# Editing a nanobody against an STI1 domain-containing protein

The target is an STI1 domain-containing protein from Spiralia, possibly a single domain of it: MKETTKAAVAYQKAMELDPNCQEAIDGYRKATMAESSDPESIKRRAMNDPEVQQILGDPAMQMILQQMSKEPAAVREHLKNPEIAAKIQKLMEMGIIAIH

The starting nanobody, numbered sequentially along its chain, is: EVQLVESGGGLVQAGDSLRLSCTASGRTDSIEYVAWFRQAPGKEREFVSVISLKRGSTDYADSVRGRFSISADSAKNTVYLQMNSLKPEDTAVYYCAVSQMSLKALYVFAQFYGHWGQGTQVTVSS

Computed backbone of the complex, before any changes:
Amino acid sequence: MKETTKAAVAYQKAMELDPNCQEAIDGYRKATMAESSDPESIKRRAMNDPEVQQILGDPAMQMILQQMSKEPAAVREHLKNPEIAAKIQKLMEMGIIAIH
Amino acid sequence: EVQLVESGGGLVQAGDSLRLSCTASGRTDSIEYVAWFRQAPGKEREFVSVISLKRGSTDYADSVRGRFSISADSAKNTVYLQMNSLKPEDTAVYYCAVSQMSLKALYVFAQFYGHWGQGTQVTVSS
Repeated sequence: MKETTKAAVAYQKAMELDPNCQEAIDGYRKATMAESSDPESIKRRAMNDPEVQQILGDPAMQMILQQMSKEPAAVREHLKNPEIAAKIQKLMEMGIIAIH
Repeated sequence: EVQLVESGGGLVQAGDSLRLSCTASGRTDSIEYVAWFRQAPGKEREFVSVISLKRGSTDYADSVRGRFSISADSAKNTVYLQMNSLKPEDTAVYYCAVSQMSLKALYVFAQFYGHWGQGTQVTVSS
């Protein structure tokens, strides 16, 4: 059982009692972020995100992602291009890839 | 720098079992995911199964879930795909693929894999 599920419910109840309680708002955000790390949840969010789908359908991005999965160090060269860096950052923020 | 060799394909009858092997050589210590994809004649390459070598977690396409099982033997640098209850629609060339990039949710897409084997034919007759 995920401890964050119980915590999220507790913080949600606290926010219902006091919608302006920043501690409860921050706690809810932290607890739900832990749940959003679940691989199945990440997969559903990514597959339903139009921007992610556009990135994955872009032939240039497909070549870049394949190169990165073959040689992770190649990411440094691609990050020099602001448009490519933003798309890579979007994939990382969604938890789809992790780059070291 | 990573090389993959698939083996274990062949001609079998519906209901039979078959085990595919994918042996990796070269820089194998950096591999994050090993996946099987397949391509039937006239169709696009589709995801079959994946295993995370770092975590041991697995996933399967719905069409094979419950019938196929993926496992790894790190001592032999080999990943296996056990295919049970084979059907004619499982007929395809099966490819082993690896990614050195950490893939969390979209390991089902071929563009995230940088190294591929040559493929091994599996033919299931009725």

Every structure and every effect on binding described here is a computed prediction, not a measurement.

## The CDR3 stem

Would the binder bind better or worse after Y113A? Worse, by prediction. The edit trims a large aromatic side chain in CDR3 to a methyl group. Neither the starting design nor this mutant can be placed reliably on the target, so no contact explains the drop. The starting design remains the reference, the best design so far and the one from which the next mutant is made.

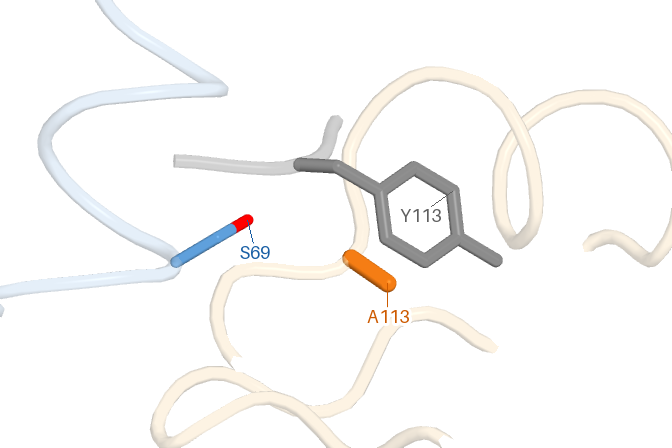
Y113A is shown with target S69, with the old side chain in gray, the new one in orange and the target residue in blue. Dashes in these pictures mark polar contacts in a single prediction; the text follows the consensus of the predictions, so the two can differ.

What verdict would you give G114R+H115Y? Unfavourable; predicted binding goes down. These neighbouring CDR3 edits replace a flexible glycine with a long, charged arginine and a histidine with a larger tyrosine. The binding geometry is uncertain both before and after, which leaves the cause open.

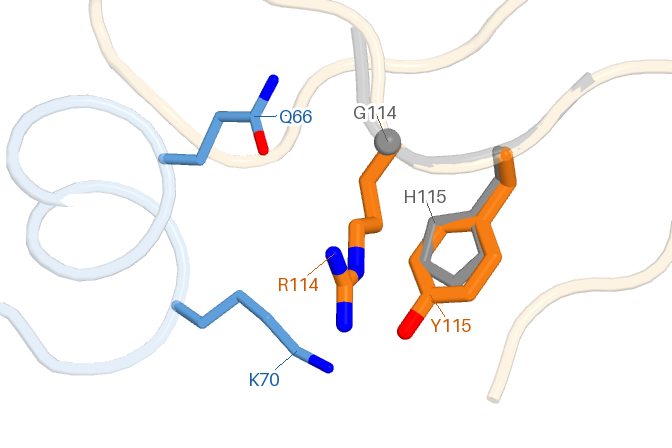
G114R+H115Y is shown with target Q66 and K70, the old binder laid onto the new pose.

## CDR2 and the middle of CDR3

Is K54R+K104R a good idea or a bad one? A good one: predicted affinity rises, and this mutant becomes the reference. Where the lysine version has no dependable placement, R54 in CDR2 now rests against target H100, and R104 in CDR3 lies on target I97 and A98. Both edits keep the positive charge. Arginine's broad, flat guanidinium group may suit the target's C-terminal tail better than lysine's small amine, though neither edit can be credited separately.

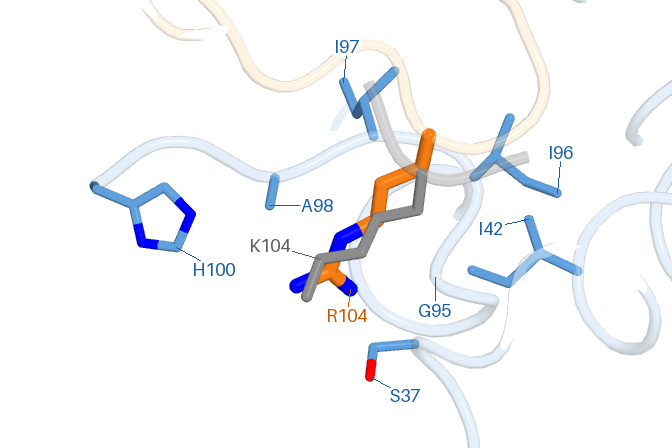
K104R is shown with target S37, I42, G95 to A98 and H100.

Should R54W+R104Q go into an affinity-maturation round? No; it is predicted to undermine binding severely. The two arginines lie against target H100, I97 and A98, whereas the mutant has no clear position on the target. Two positive charges go at once, and a bulky indole and a shorter amide together seem unable to stand in for them.

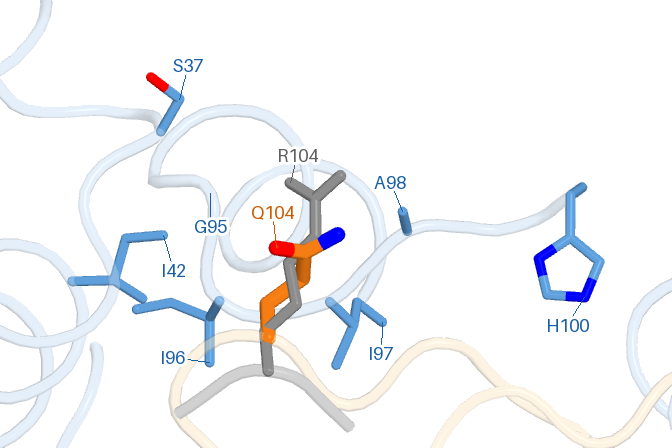
R104Q is shown with target S37, I42, G95 to A98 and H100.

Would the binder fare better or worse with R54F alone? Far worse, the prediction says. A phenyl ring could in principle stack on target H100, where the arginine sits, yet the complex is no longer well defined. A flat side chain is apparently not enough here; charge or reach may matter too.

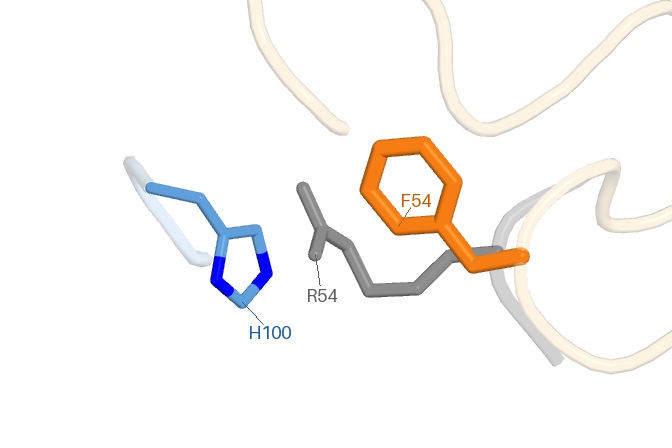
R54F is shown with target H100, the mutant laid onto the earlier design's pose.

## Across the three binding loops

What is the verdict on H115D? Strongly unfavourable; computed binding falls a long way. In the reference, H115 of CDR3 leans on target K70 and hydrogen-bonds to its backbone. An aspartate might look like a natural partner for that lysine, but the mutant finds no convincing fit. The ring's packing may be worth more than an opposite charge.

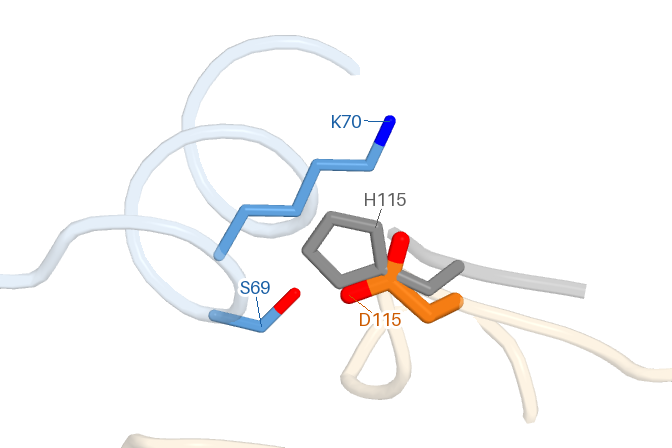
H115D is shown with target S69 and K70.

And Y107D, good idea or bad? Bad; predicted binding drops sharply. Y107 in CDR3 both lies against target K43 and hydrogen-bonds to it, and with aspartate the binder's placement becomes uncertain. The short carboxylate probably cannot match the reach of tyrosine or the surface its ring offers to the lysine's hydrocarbon chain.

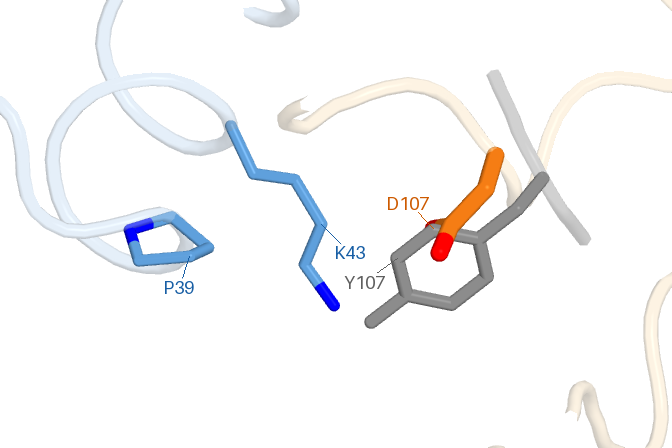
Y107D is shown with target P39 and K43.

Does R54S+Q100S belong in a maturation round? No; modelled binding is much weaker. Binder R54 covers target H100, while binder Q100 in CDR3 touches target P72 and shares a backbone hydrogen bond with target S69. With two small serines, no reliable complex emerges. Lost side-chain surface is a plausible cause, but this pair alone cannot show where it matters.

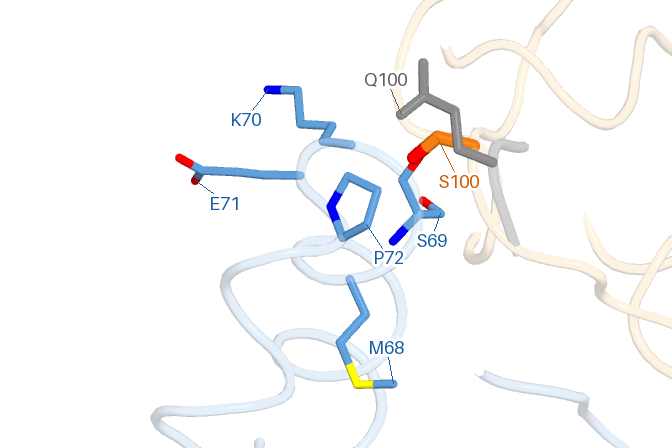
Q100S is shown with target M68 to P72.

Would the binder do better or worse after E32I? Much worse, according to the prediction. E32 in CDR1 only grazes target H100, yet exchanging its carboxylate for a branched hydrocarbon leaves the binding geometry unresolved. So light a contact does not explain so large a loss.

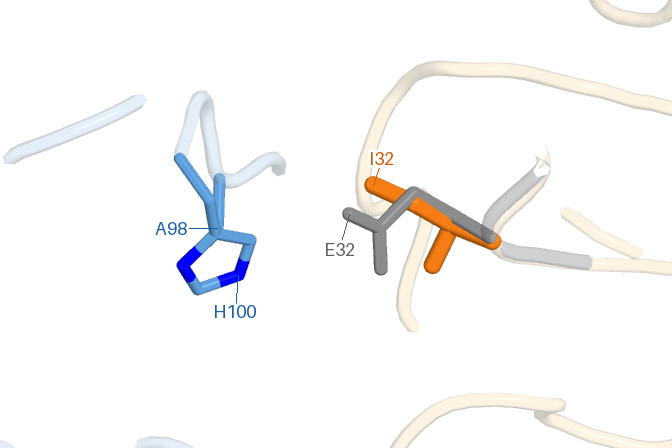
E32I is shown with target A98 and H100, the mutant laid onto the earlier design's pose.

How would you judge R54S by itself? Very unfavourable; predicted binding falls steeply. The arginine's contact with target H100 gives way to an uncertain placement, even with binder Q100 intact. This edit could therefore account for the result of R54S+Q100S. Since both a small polar residue and an aromatic one fare badly, position 54 seems to need something long and positively charged.

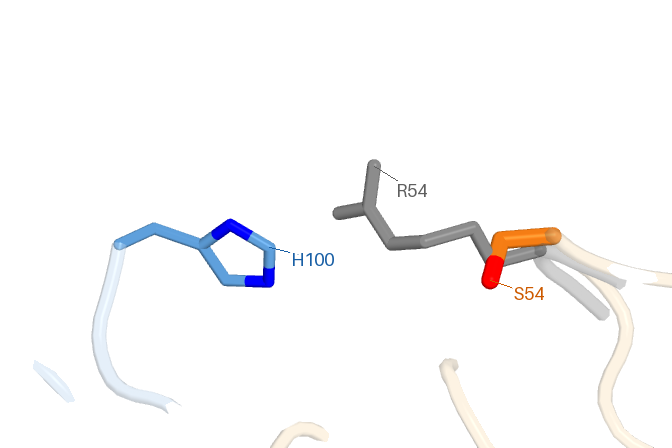
R54S is shown with target H100.

## CDR3 and the target helix around S69

Is Q100T+F112T a good or a bad idea for binding? Bad; expected affinity drops heavily. In the reference, binder Q100 meets target P72, binder F112 sits on target Q62 and L65, and both use their backbones to hydrogen-bond with target S69. The double threonine mutant cannot be positioned with confidence. Losing the phenyl ring may strip cover from the helix, or the branched threonines may distort the loop; the two edits are not separated.

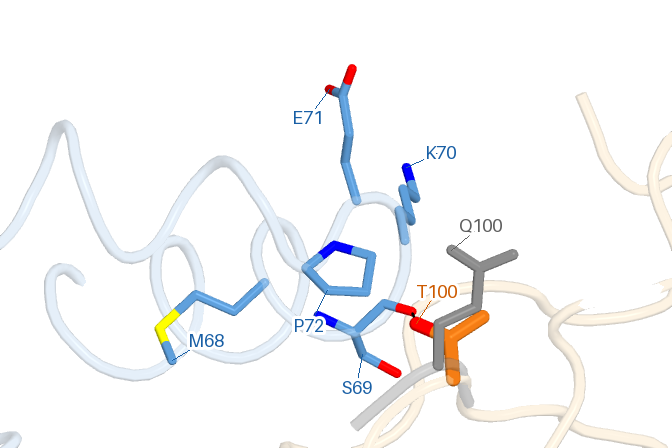
Q100T is shown with target M68 to P72.

Should M101I+Y113W go into the maturation round? Yes; it is predicted to boost binding greatly, and both edits join the reference. Binder M101 touches target L65, M68, S69, I97 and I99, of which I101 keeps M68, S69 and I99. Binder Y113 has a backbone hydrogen bond to target Q66, while W113 only brushes Q66 and S69.

The new contacts appear elsewhere. Binder Q100 settles against target S69 and K70, and binder R104 pairs its backbone with that of target I96, although binder H115 loses its hydrogen bond to K70. The stiffer isoleucine, the larger tryptophan or both may help by shaping CDR3 as a whole.

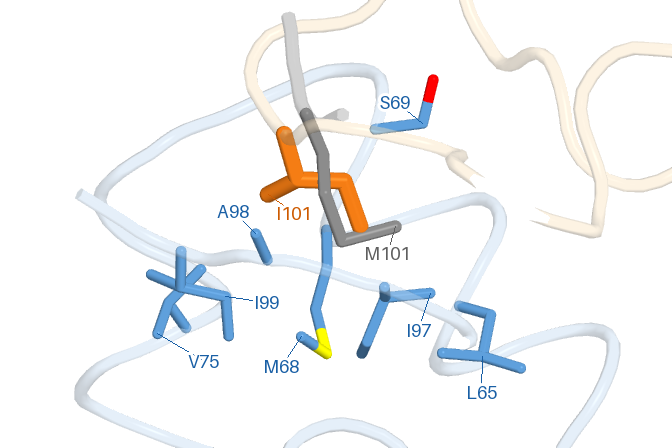
M101I is shown with target L65, M68, S69, V75 and I97 to I99.

Would the binder bind better or worse after Q100H? Better, as computed, and the mutant becomes the reference. The binder's new histidine keeps the glutamine's backbone hydrogen bond with target S69 and rests on the same target residues, S69, K70 and P72. The contacts alone do not explain the gain, though a rigid ring may fit this surface more snugly than a flexible amide.

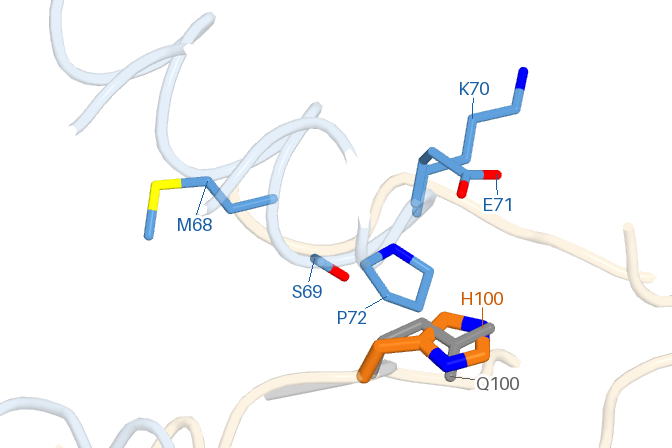
Q100H is shown with target M68 to P72.

## CDR1, CDR2 and the centre of CDR3

What verdict does E32A+S52N earn? Neutral; predicted binding is about flat, and the reference stays. Binder A32 skims target H100 just as the glutamate does, and position 52 in CDR2 has no lasting target contact with either side chain. Binder I101 loses touch with target I99 at no evident net cost. The charge at position 32 thus looks dispensable here, which suggests that the trouble with E32I lies in isoleucine's shape or greasiness.

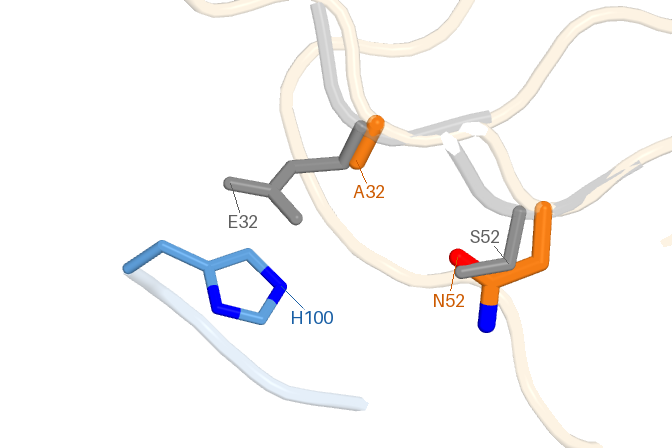
E32A+S52N is shown with target H100.

What about E32P+L103Y, good idea or bad? Bad; modelled binding is far poorer. Binder E32 has only a glancing contact with target H100, as does L103 in CDR3 with target I96 and I97, yet the mutant has no trustworthy placement. Proline may bend CDR1 out of shape, or tyrosine may crowd the target's tail. Either edit could be responsible.

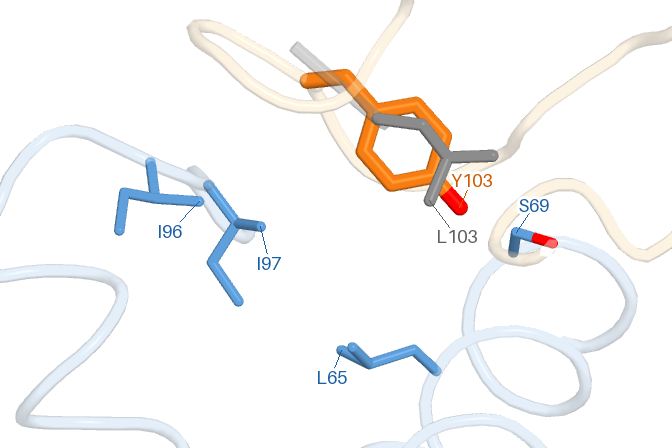
L103Y is shown with target L65, S69, I96 and I97.

Is D29S+F109Y worth including in a maturation round? It is optional; predicted binding seems unaffected, and neither edit is kept. Position 29 in CDR1 makes no consistent target contact before or after. In CDR3, Y109 presses on target M47, which F109 hardly reaches, and binder H100 gains a hydrogen bond to the backbone of target K70. These additions bring no clear benefit.

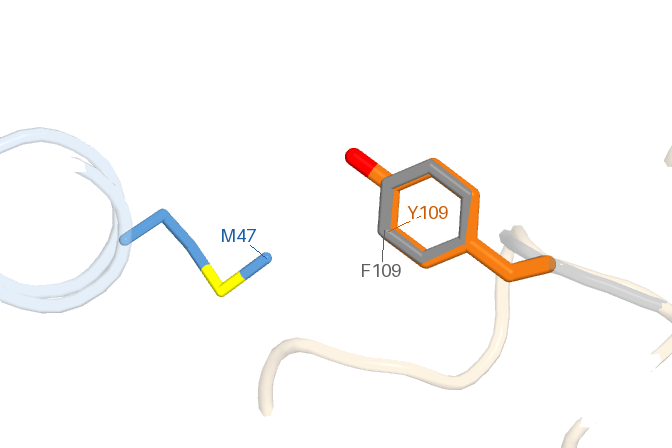
F109Y is shown with target M47.

Would the binder bind better or worse after A105G+G114A? Far worse, by prediction. Binder A105 nestles against target K43, M47 and I96; glycine loses that packing and keeps only the backbone hydrogen bond with I96. Further along CDR3, A114 touches target Q66 and K70 but lacks the glycine's backbone hydrogen bond to S69. A new bond from binder H100 to the backbone of target K70 does not compensate. The loss may come from a gap left at 105, a backbone disturbed at 114, or both.

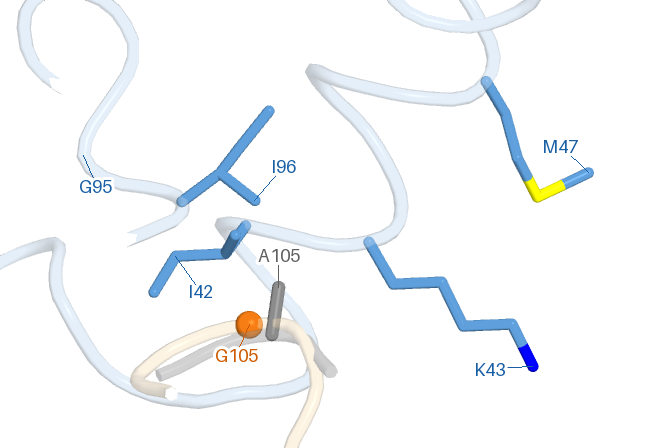
A105G is shown with target I42, K43, M47, G95 and I96.

What is the verdict on F109Y alone? Neutral; computed binding holds about steady, and the reference keeps F109. Tyrosine again turns a faint touch on target M47 into firmer packing, with no clear gain. The position appears to accept either aromatic ring.

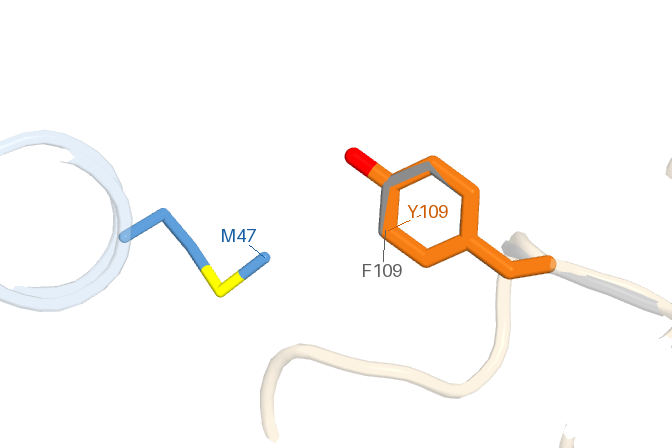
The single edit F109Y is shown with target M47.

Is R54K+S102N a good idea or a bad one? A bad one; predicted binding drops, and the reference is unchanged. Binder K54 keeps the charge but scarcely reaches target H100, on which the arginine rests. In CDR3, N102 preserves the serine's packing and backbone pairing with target A98 but loses its hydrogen bond to target H100.

Nearby, binder I101 leaves target I99, and binder R104 gains contact with target I97 while losing its backbone bond to I96. Both edits loosen contact with the target's terminal histidine, which may shift the whole tail, but their separate shares are unknown.

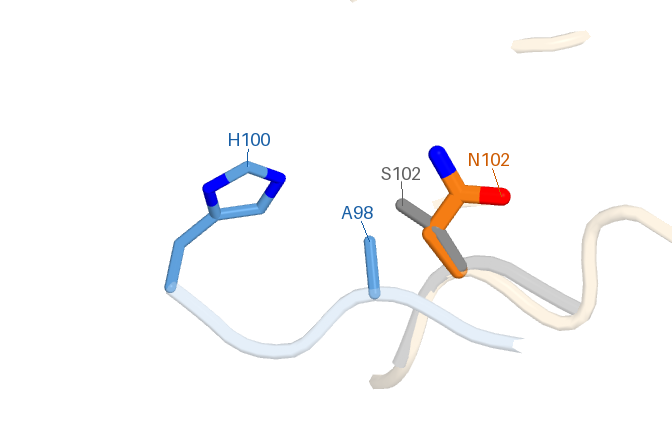
S102N is shown with target A98 and H100.

## The interface as a whole

Which design comes out best? The one carrying K54R+Q100H+M101I+K104R+Y113W, which is predicted to bind far better than the start and has a confidently modelled interface.

Its sequence is: EVQLVESGGGLVQAGDSLRLSCTASGRTDSIEYVAWFRQAPGKEREFVSVISLRRGSTDYADSVRGRFSISADSAKNTVYLQMNSLKPEDTAVYYCAVSHISLRALYVFAQFWGHWGQGTQVTVSS

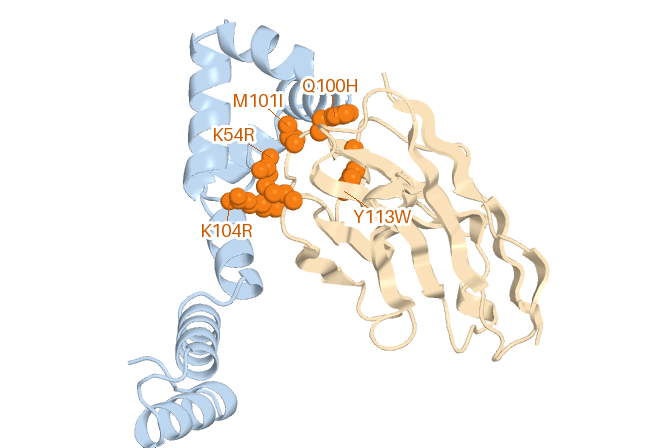
The whole final complex is shown with the target in pale blue, the binder in pale orange and the side chains that differ from the start as orange spheres.

What does this target want from a binder? The predictions favour a CDR3 that runs backbone to backbone along the target's tail, with binder S102 paired to target A98, and binder R104 and A105 to target I96. They favour arginine at 54 and a small hydroxyl side chain at 102, both meeting target H100. Arginine at 104 and alanine at 105 also belong to the preferred design, though, like serine at 102, they are tested only in paired edits. Beside them, binder Y107 offers a ring and a hydrogen bond to target K43, and the unedited L106 supplies hydrophobic contact with target M47, L56, I96 and I97.

What suits the helix around target S69? In the model, that serine hydrogen-bonds with binder S99, H100, F112 and G114. The predictions favour histidine over glutamine at binder position 100, the only gain traced to a single edit, and they favour isoleucine at 101 together with tryptophan at 113. The preferred design also keeps an aromatic F112 against target L56, Q62 and L65, glycine at 114, and the ring of H115 against target K70.

What is best avoided? The predictions disfavour aspartate at binder positions 107 and 115, despite the target lysines beside them, as well as small or aromatic residues at 54 and isoleucine at 32. They also go against the pairs Q100T+F112T, E32P+L103Y and A105G+G114A, which may disturb packing or loop shape. An added contact, as at 109, does not by itself raise predicted affinity.